# Shaping a minibinder against a DUF5615 protein

The binder covers a patch of helix, loop and strand where exposed hydrophobic side chains lie among charged and polar groups. This surface belongs to the target, a DUF5615 domain-containing protein from Cystobacterineae. The starting design, an 87-residue minibinder, meets it with two helices and the loop that follows the first helix.

Target sequence: MKLLVDENLSPRLAVRLHARGLEAAHIVHLGKAGLTDPELWRLAFGRSEVVVTTNVGDFIVLARDCELHAGIIAFRVAGLSAEEQWMHLEPVVDHVLQRQLDLTNKLVEVWAVGEFSVSDLPAP

Starting binder sequence: SEKKRRDEWLKRLFKKISAAVDEFKEFEAEPKVDGDTLTVSFKLITKSGKKFSQSFTFSIKGLSKQAIRRQIFKAYQEFNKIVAAAQ

In silico complex, binder last:
């Protein structure tokens, strides 16, 4: 699993993901700050990367239009510190690694620490 | 027929996939269906003019749309590895 972290989330998430043995990039570390959501989507599609974002609405539309993506992990809670962002993301990572879950065409929505849902996007 | 609707859906899906990647000079993704056998073809011309073409063939018999999407994405990931290794 390879992940692309949106610029509105802490770059420390990419460091933490790398420490778990995952390939991860933060958009600022790629020198691509200021991308629109469609531009970020195309970048993630070309790199086969899971998008990690706080703005799920725009990515739901893009996922339905394309119908093919490596996955989306969306924070549905706002105002998180860098440490709180990791506390919310880590249970998702643990679940994916333990289950060997393929996030292709999956939407993961994170509501609270340890409270997340996994659904098909597009719907089956 | 169900197979006719599936095949039309595949044509629409591949138009969407082809439109999603526009950072190269040219990228095309095309399906060919023969019975329950899907051949996925990817073609790419880089900005430097280098050309790549690869096809992948697999059965879609009894697969849901989501399972077919996963197989197509797996083929796309393999194509991207081929392109990356040659650059």
């Amino acid at each position: 699993m390879k992940l692309l972290v949106d610029e509105n989330l802490s770059p420390r998430l990419a460091v933490r993901l790398h420490a778990r043995g995952l390939e991860a990039a933060h958009i600022v570390h790629l020198g691509k700050a200021g991308l629109t959501d469609p531009e970020l989507w195309r970048l993630a599609f070309g790199r086969s990367e899971v998008v990690v974002t706080t703005n799920v609405g725009d990515f739901i539309v893009l996922a339905r239009d394309c119908e093919l993506h490596a996955g989306i992990i969306a924070f549905r809670v706002a105002g998180l510190s860098a440490e709180e962002q990791w506390m919310h993301l880590e249970p998702v990572v643990d679940h994916v690694l333990q289950r060997q879950l393929d996030l292709t065409n999956k939407l993961v929505e994170v509501w609270a620490v340890g409270e997340f849902s996994v659904s098909d996007l597009p719907a089956p | 027929s169900e197979k006719k609707r599936r095949d039309e859906w595949l044509k629409r899906l591949f138009k969407k996939i082809s439109a999603a990647v526009d950072e190269f000079k040219e990228f095309e993704a095309e399906p060919k269906v023969d019975g329950d056998t899907l051949t996925v073809s990817f073609k790419l011309i880089t900005k430097s003019g280098k050309k790549f073409s690869q096809s992948f063939t697999f059965s879609i018999k009894g697969l849901s749309k989501q399972a077919i999407r996963r197989q197509i994405f797996k083929a796309y990931q393999e194509f991207n590895k081929i392109v990356a290794a040659a650059q």

Nothing here rests on binding measurements: every structure and outcome is predicted. Each trial mutates the working design, meaning the best binder so far, and is compared with it. Residues belong to the binder unless identified as the target's.

## 1. What does Arg69Ile + Arg70Tyr do?

Predicted affinity decreases, and the starting design stays. In the second helix, Arg69 forms a salt bridge with target Glu67 and rests against target Pro122, while Arg70 hydrogen-bonds to the backbone of target Thr104. The mutant cannot be placed reliably on the target, so its contacts are unknown. Loss of the arginines' polar interactions is a plausible cause.

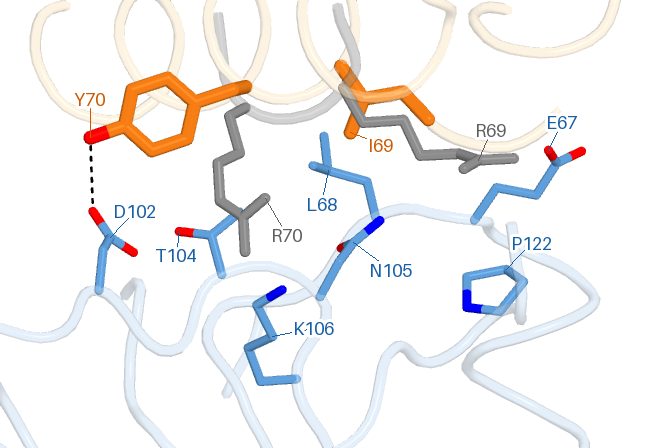
Arg69Ile + Arg70Tyr, with old side chains in gray, new ones in orange and target residues, including Glu67, Thr104 and Pro122, in blue. The close-ups each come from a single predicted structure, whose polar contacts are dashed; the discussion ignores those that don't recur across predictions.

## 2. How does Ala20Leu fare?

It comes out far ahead in the prediction and enters the working design. This loop position lies against target Phe45 and Cys66 both before and after, so the larger leucine probably fills the same hydrophobic space more fully. Nearby, Lys16 gains a hydrogen bond to the backbone of target Asp65 and gives up its packing against target Cys66 and Glu67.

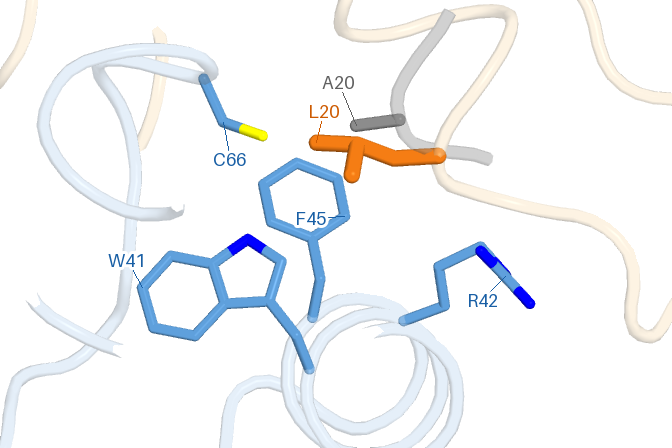
Ala20Leu beside target Trp41, Arg42, Phe45 and Cys66.

## 3. What follows from Ile45Glu?

The mutation is predicted to be about neutral and is not kept. Position 45 sits in the binder's second strand, where neither side chain keeps up a contact with the target. That may be why so large a change in chemistry matters so little.

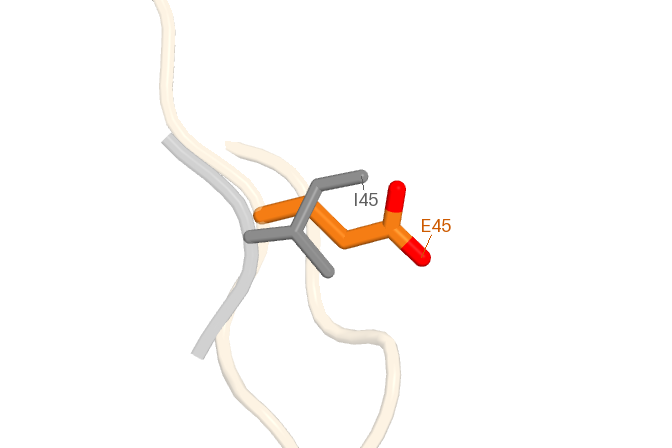
Ile45Glu, with no target residue near enough to draw.

## 4. What is the effect of Glu23Leu?

The mutant underperforms in silico and is set aside. The loop glutamate only grazes target Leu43, and the leucine only grazes target Arg42. Such marginal contacts do not explain the decline.

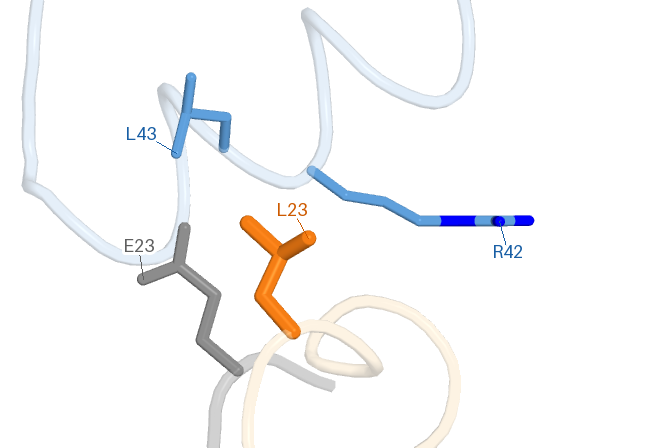
Glu23Leu near target Arg42 and Leu43.

## 5. How does Lys16His + Lys74Arg compare?

The pair is inferior by the score, so both lysines stay. In the first helix, His16 preserves the hydrogen bond to the backbone of target Asp65, but loses the lysine's packing there and its salt bridge with target Glu67. In the second helix, Arg74 turns a faint contact with target Asp102 into a salt bridge, while Gln66 loses its hydrogen bond to the backbone of target Pro122. The new bridge apparently cannot offset these losses.

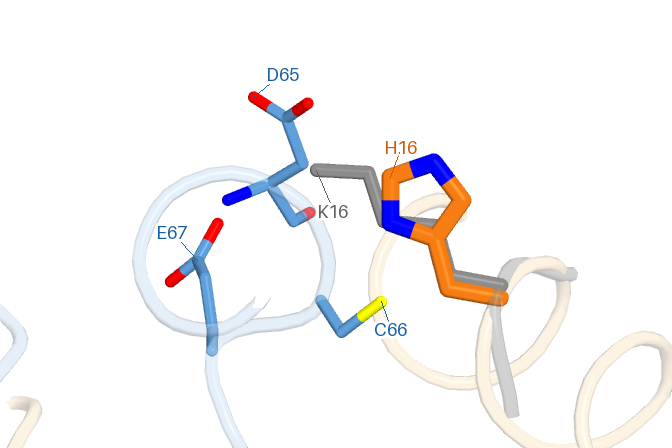
Lys16His beside target Asp65, Cys66 and Glu67.

## 6. What happens with Ser18Pro + Pro31Ser + Ser48Lys?

Predicted affinity increases, and all three mutations join the working design. Positions 18 and 48 lie in loops and 31 in the first strand, and none holds a lasting target contact before or after. New packing appears elsewhere: Leu13 with target Leu68, Asp22 with target Arg42, and Gln66 with target Asp120. The benefit looks indirect, perhaps through proline stiffening the loop, but no single mutation can be credited.

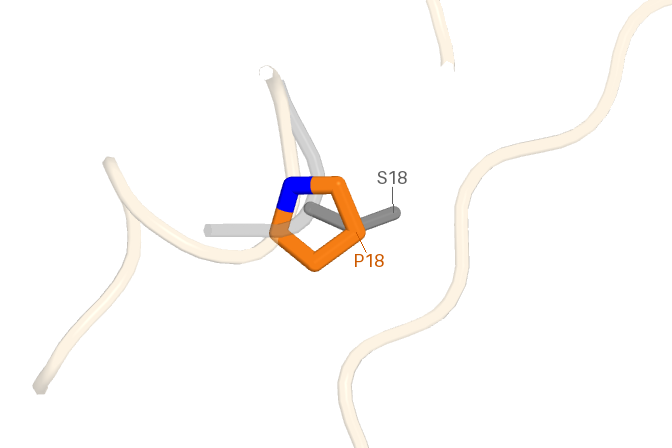
Ser18Pro, with no target residue within drawing range.

## 7. What comes of Leu13Asn + Gln66Asn + Asn80Lys?

The combination is predicted to be strongly deleterious and is dropped. In the working design, Leu13 of the first helix leans on target Glu67 and Leu68. Gln66 hydrogen-bonds to target Asn105 and the backbone of target Pro122, while Asn80, further along the second helix, just brushes the target. No dependable arrangement emerges for the mutant complex. Making position 13 polar and shortening the reach of position 66 could both contribute.

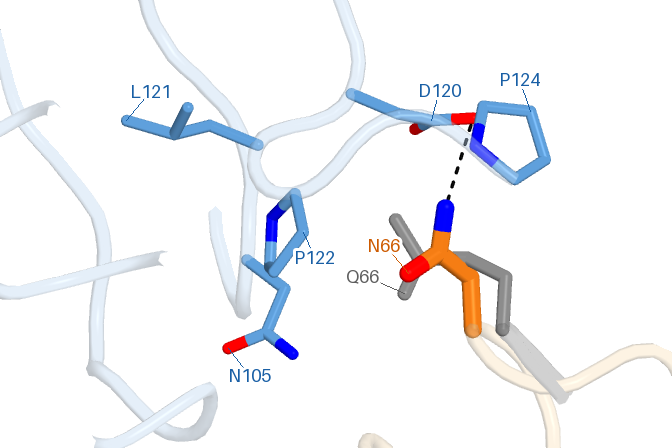
Gln66Asn near target Asn105, Asp120 and Pro122.

## 8. How does Val21Met + Gln66Phe + Arg69Gln perform?

It comes out far behind in the prediction and is discarded. In the loop, Met21 touches target Phe45 as valine does. Phe66 lies against target Lys106 but lacks the glutamine's hydrogen bonds. Gln69 hydrogen-bonds to target Asn105 and the backbone of target Glu67, replacing the arginine's salt bridge and packing. Leu13 also parts from target Leu68, and Leu20 from target Phe45, which suggests a disturbance across the interface.

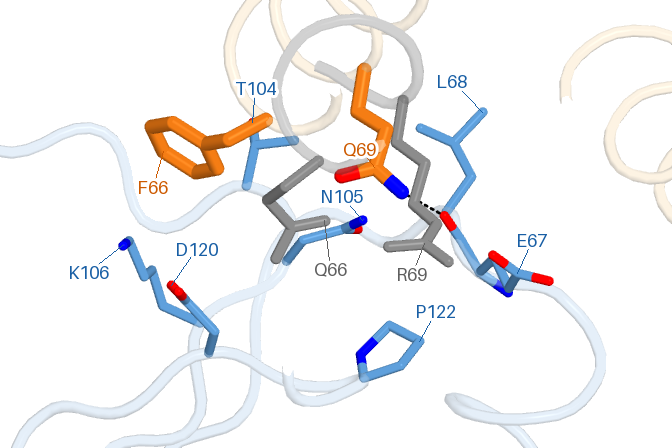
Gln66Phe + Arg69Gln among target Glu67, Asn105, Lys106 and Pro122.

## 9. What does Trp9Arg + Lys16His + Phe73Glu do?

Predicted affinity decreases sharply, and the working design stands. Before mutation, Trp9 in the first helix hydrogen-bonds to target Glu67, and Lys16 forms a salt bridge with target Asp65. Phe73, in the second helix, nestles among the target's Phe45, Leu68, His69, Ala70 and Thr104. The mutant's placement is too uncertain to read. A carboxylate would probably be costly in that largely nonpolar site, although the other mutations may share the blame.

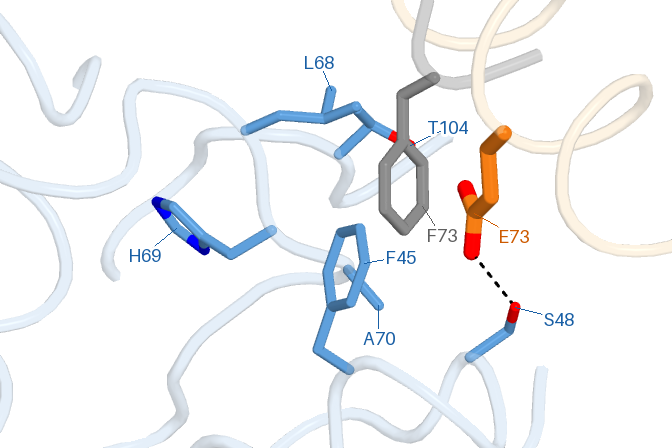
Phe73Glu amid target Phe45, Leu68, His69, Ala70 and Thr104.

## 10. How does Val21Asn + Glu23Leu fare?

The pair outperforms the working design in silico and is carried forward. Asn21 gives up the valine's contact with target Phe45, while Leu23 settles against target Leu43 and Gly46, where the glutamate has no stable partner. Pro18 now meets target Arg42 and Phe45, though Leu20 leaves target Cys66 and Asp22 stops packing against target Arg42.

Glu23Leu alone is unfavorable in trial 4, so its value seems to depend on context. Asn21, the mutations from trial 6, or both may let the loop lie differently.

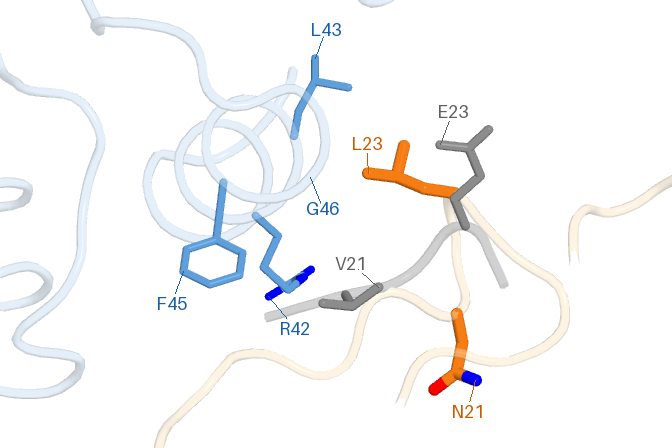
Val21Asn + Glu23Leu beside target Arg42, Leu43, Phe45 and Gly46.

## 11. What is the effect of Leu13Pro + Ala67Glu?

The mutant is far inferior by the score and is not retained. Pro13 loses the leucine's contacts with target Glu67 and Leu68, and Arg69 no longer packs against target Glu67. The binder's own position 67, in the second helix, has no persistent target contact in either form. Proline is the likelier culprit, since it can also distort the first helix, but the trial does not isolate it.

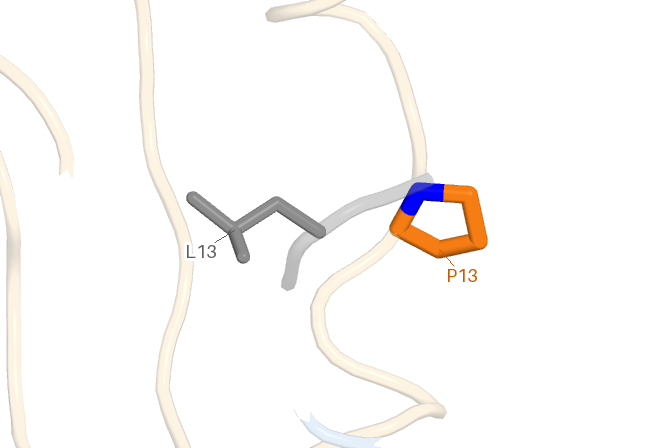
Leu13Pro, with the old binder laid onto the new pose and no target residue close enough to show.

## 12. What follows from Leu20Asn + Gln66Thr + Asn80Tyr?

The set is predicted to be deleterious and is left behind. Leu20 covers target Arg42, Phe45 and Gly46, whereas Asn20 merely skims that arginine. Thr66 still touches target Asp120 but loses the hydrogen bond to target Asn105, and Tyr80 loses the asparagine's hydrogen bond to target Ser48. Gains elsewhere, including a salt bridge from Asp22 to target Lys32, seem too little to compensate.

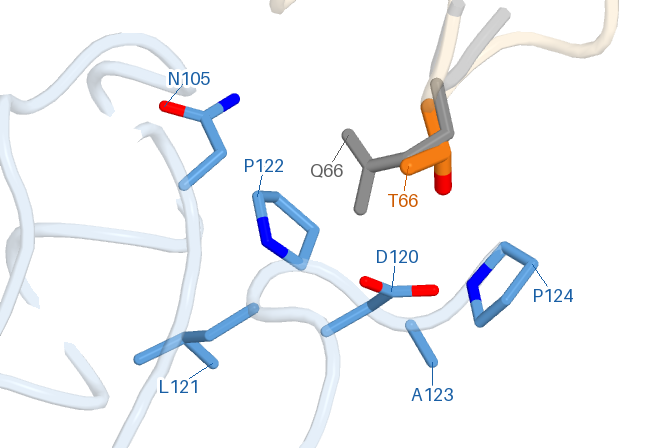
Gln66Thr near target Asn105, Asp120 and Pro122.

## 13. How does Leu20Arg + Leu23Val + Gln66Phe compare?

It comes out behind in the prediction, leaving the working design unchanged. Arg20 still lies along target Phe45 and Gly46 and adds a hydrogen bond to that glycine's backbone. The shorter Val23 loses hold of target Leu43 and Gly46. Phe66 spreads over target Asn105, Lys106 and Asp120 but cannot make the glutamine's hydrogen bond. The losses at positions 23 and 66 may outweigh the added contacts.

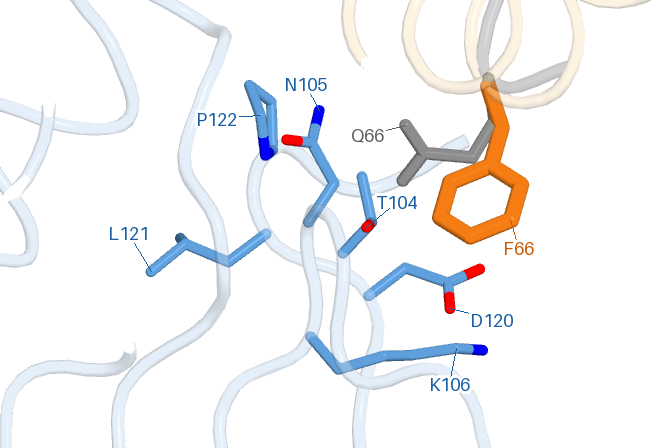
Gln66Phe beside target Asn105, Lys106 and Asp120.

## 14. What happens with Gln66Val + Tyr76His + Asn80Tyr?

Predicted affinity decreases greatly, and none of the mutations is kept. Val66 loses touch with target Asn105 and Asp120. Further along the second helix, His76 stays against target Phe45 but exchanges the tyrosine's hydrogen bond to that residue's backbone for one to target Ser48. Tyr80 trades its position's bond to that serine for packing against target Gly46 and Arg47. Leu13 and Ile17 both leave target Leu68, so the altered helix may unseat hydrophobic contacts elsewhere.

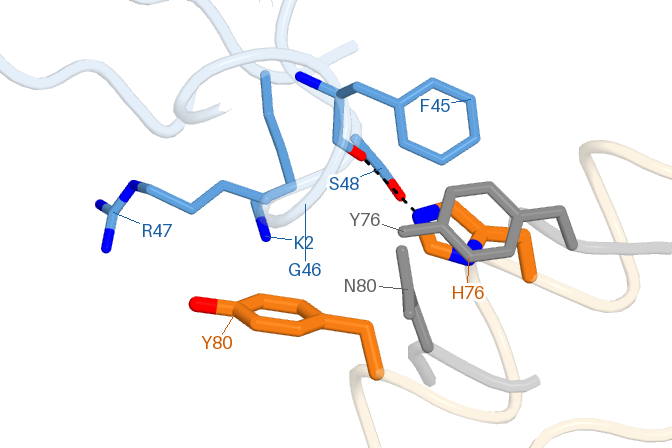
Tyr76His + Asn80Tyr near target Phe45, Gly46, Arg47 and Ser48.

## 15. What comes of Ala19Arg + Leu23Tyr?

The pair comes out roughly level in the prediction and is not adopted. Loop position 19 hardly reaches target Arg42 with either side chain. Tyr23 keeps the contact with target Leu43, swaps target Gly46 for target Arg42, and hydrogen-bonds to the backbone of target Glu39. Asp22 gains a salt bridge with target Arg42 as Lys74 loses one with target Asp102, so the changes may simply cancel.

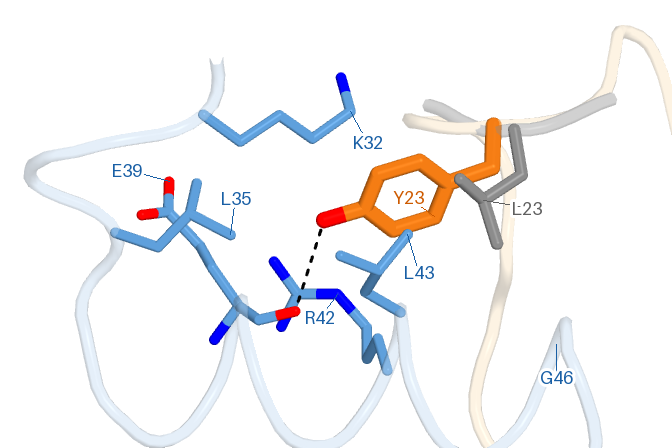
Leu23Tyr beside target Glu39, Arg42, Leu43 and Gly46.

## 16. How does Leu13Tyr + Tyr76Asp perform?

It underperforms by a wide margin in silico and is dropped. The working design sets Leu13 against target Glu67 and Leu68, while Tyr76 both rests on target Phe45 and hydrogen-bonds to its backbone. The mutant yields no trustworthy model of the complex. Tyrosine may be too bulky at position 13, and aspartate too short and charged at 76, but their effects cannot be separated.

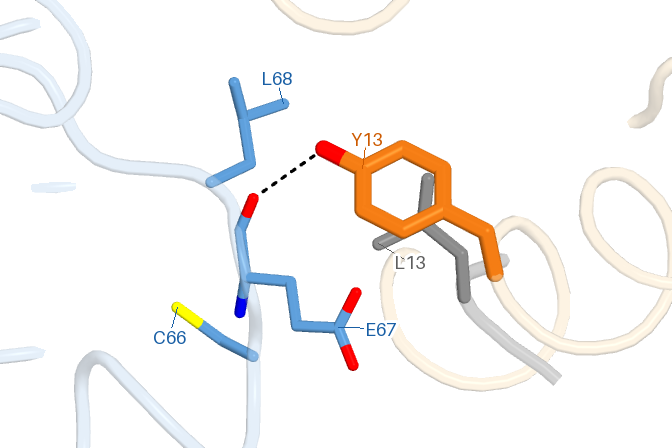
Leu13Tyr near target Cys66, Glu67 and Leu68.

## Which design is best overall?

The working design from trial 10 is best, and it comes out far ahead of the start in the prediction. It carries Ser18Pro + Ala20Leu + Val21Asn + Glu23Leu + Pro31Ser + Ser48Lys, and its interface is modelled with confidence.

Final binder sequence: SEKKRRDEWLKRLFKKIPALNDLFKEFEAESKVDGDTLTVSFKLITKKGKKFSQSFTFSIKGLSKQAIRRQIFKAYQEFNKIVAAAQ

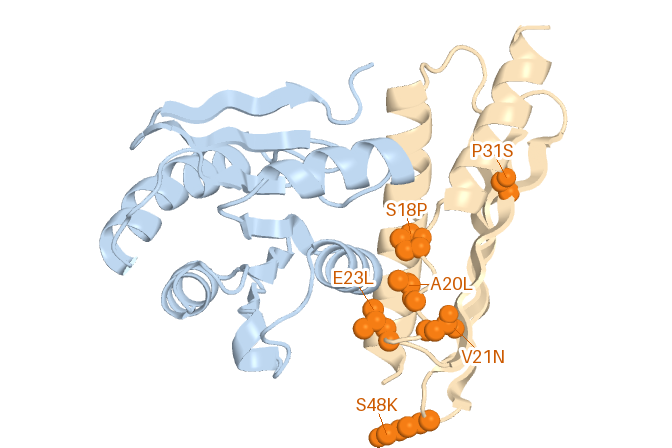
The whole final complex, with the target in pale blue, the binder in pale orange and side chains that differ from the start as orange spheres.

## What does this target want from a binder?

The predictions favor a hydrophobic center over target Phe45 and Leu68, supplied by aromatic Phe73 and Tyr76 and aliphatic Leu13 and Ile17. The loop extends this cover along the target helix from Arg42 to Gly46. Leucine at position 20 is the only gain traced to a single mutation. Pro18 and Leu23 add packing in the final loop, where tyrosine at 23, tried with Arg19, does about as well.

Around that center, the predictions favor matched polar groups. Lys16, Arg69, Arg70 and Lys74 pair with the target's Asp65, Glu67, Asp120 and Asp102, respectively. Hydrogen bonds join Trp9 to target Glu67, Gln66 to target Asn105, Tyr76 to the backbone of target Phe45, and Asn80 to target Ser48.

They disfavor designs with acidic residues at 73 or 76, with asparagine, proline or tyrosine at 13, or with replacements for Lys16, Leu20, Gln66, Arg69 or Asn80. All of these warnings come from combined mutations, so the cost at any one position remains an inference.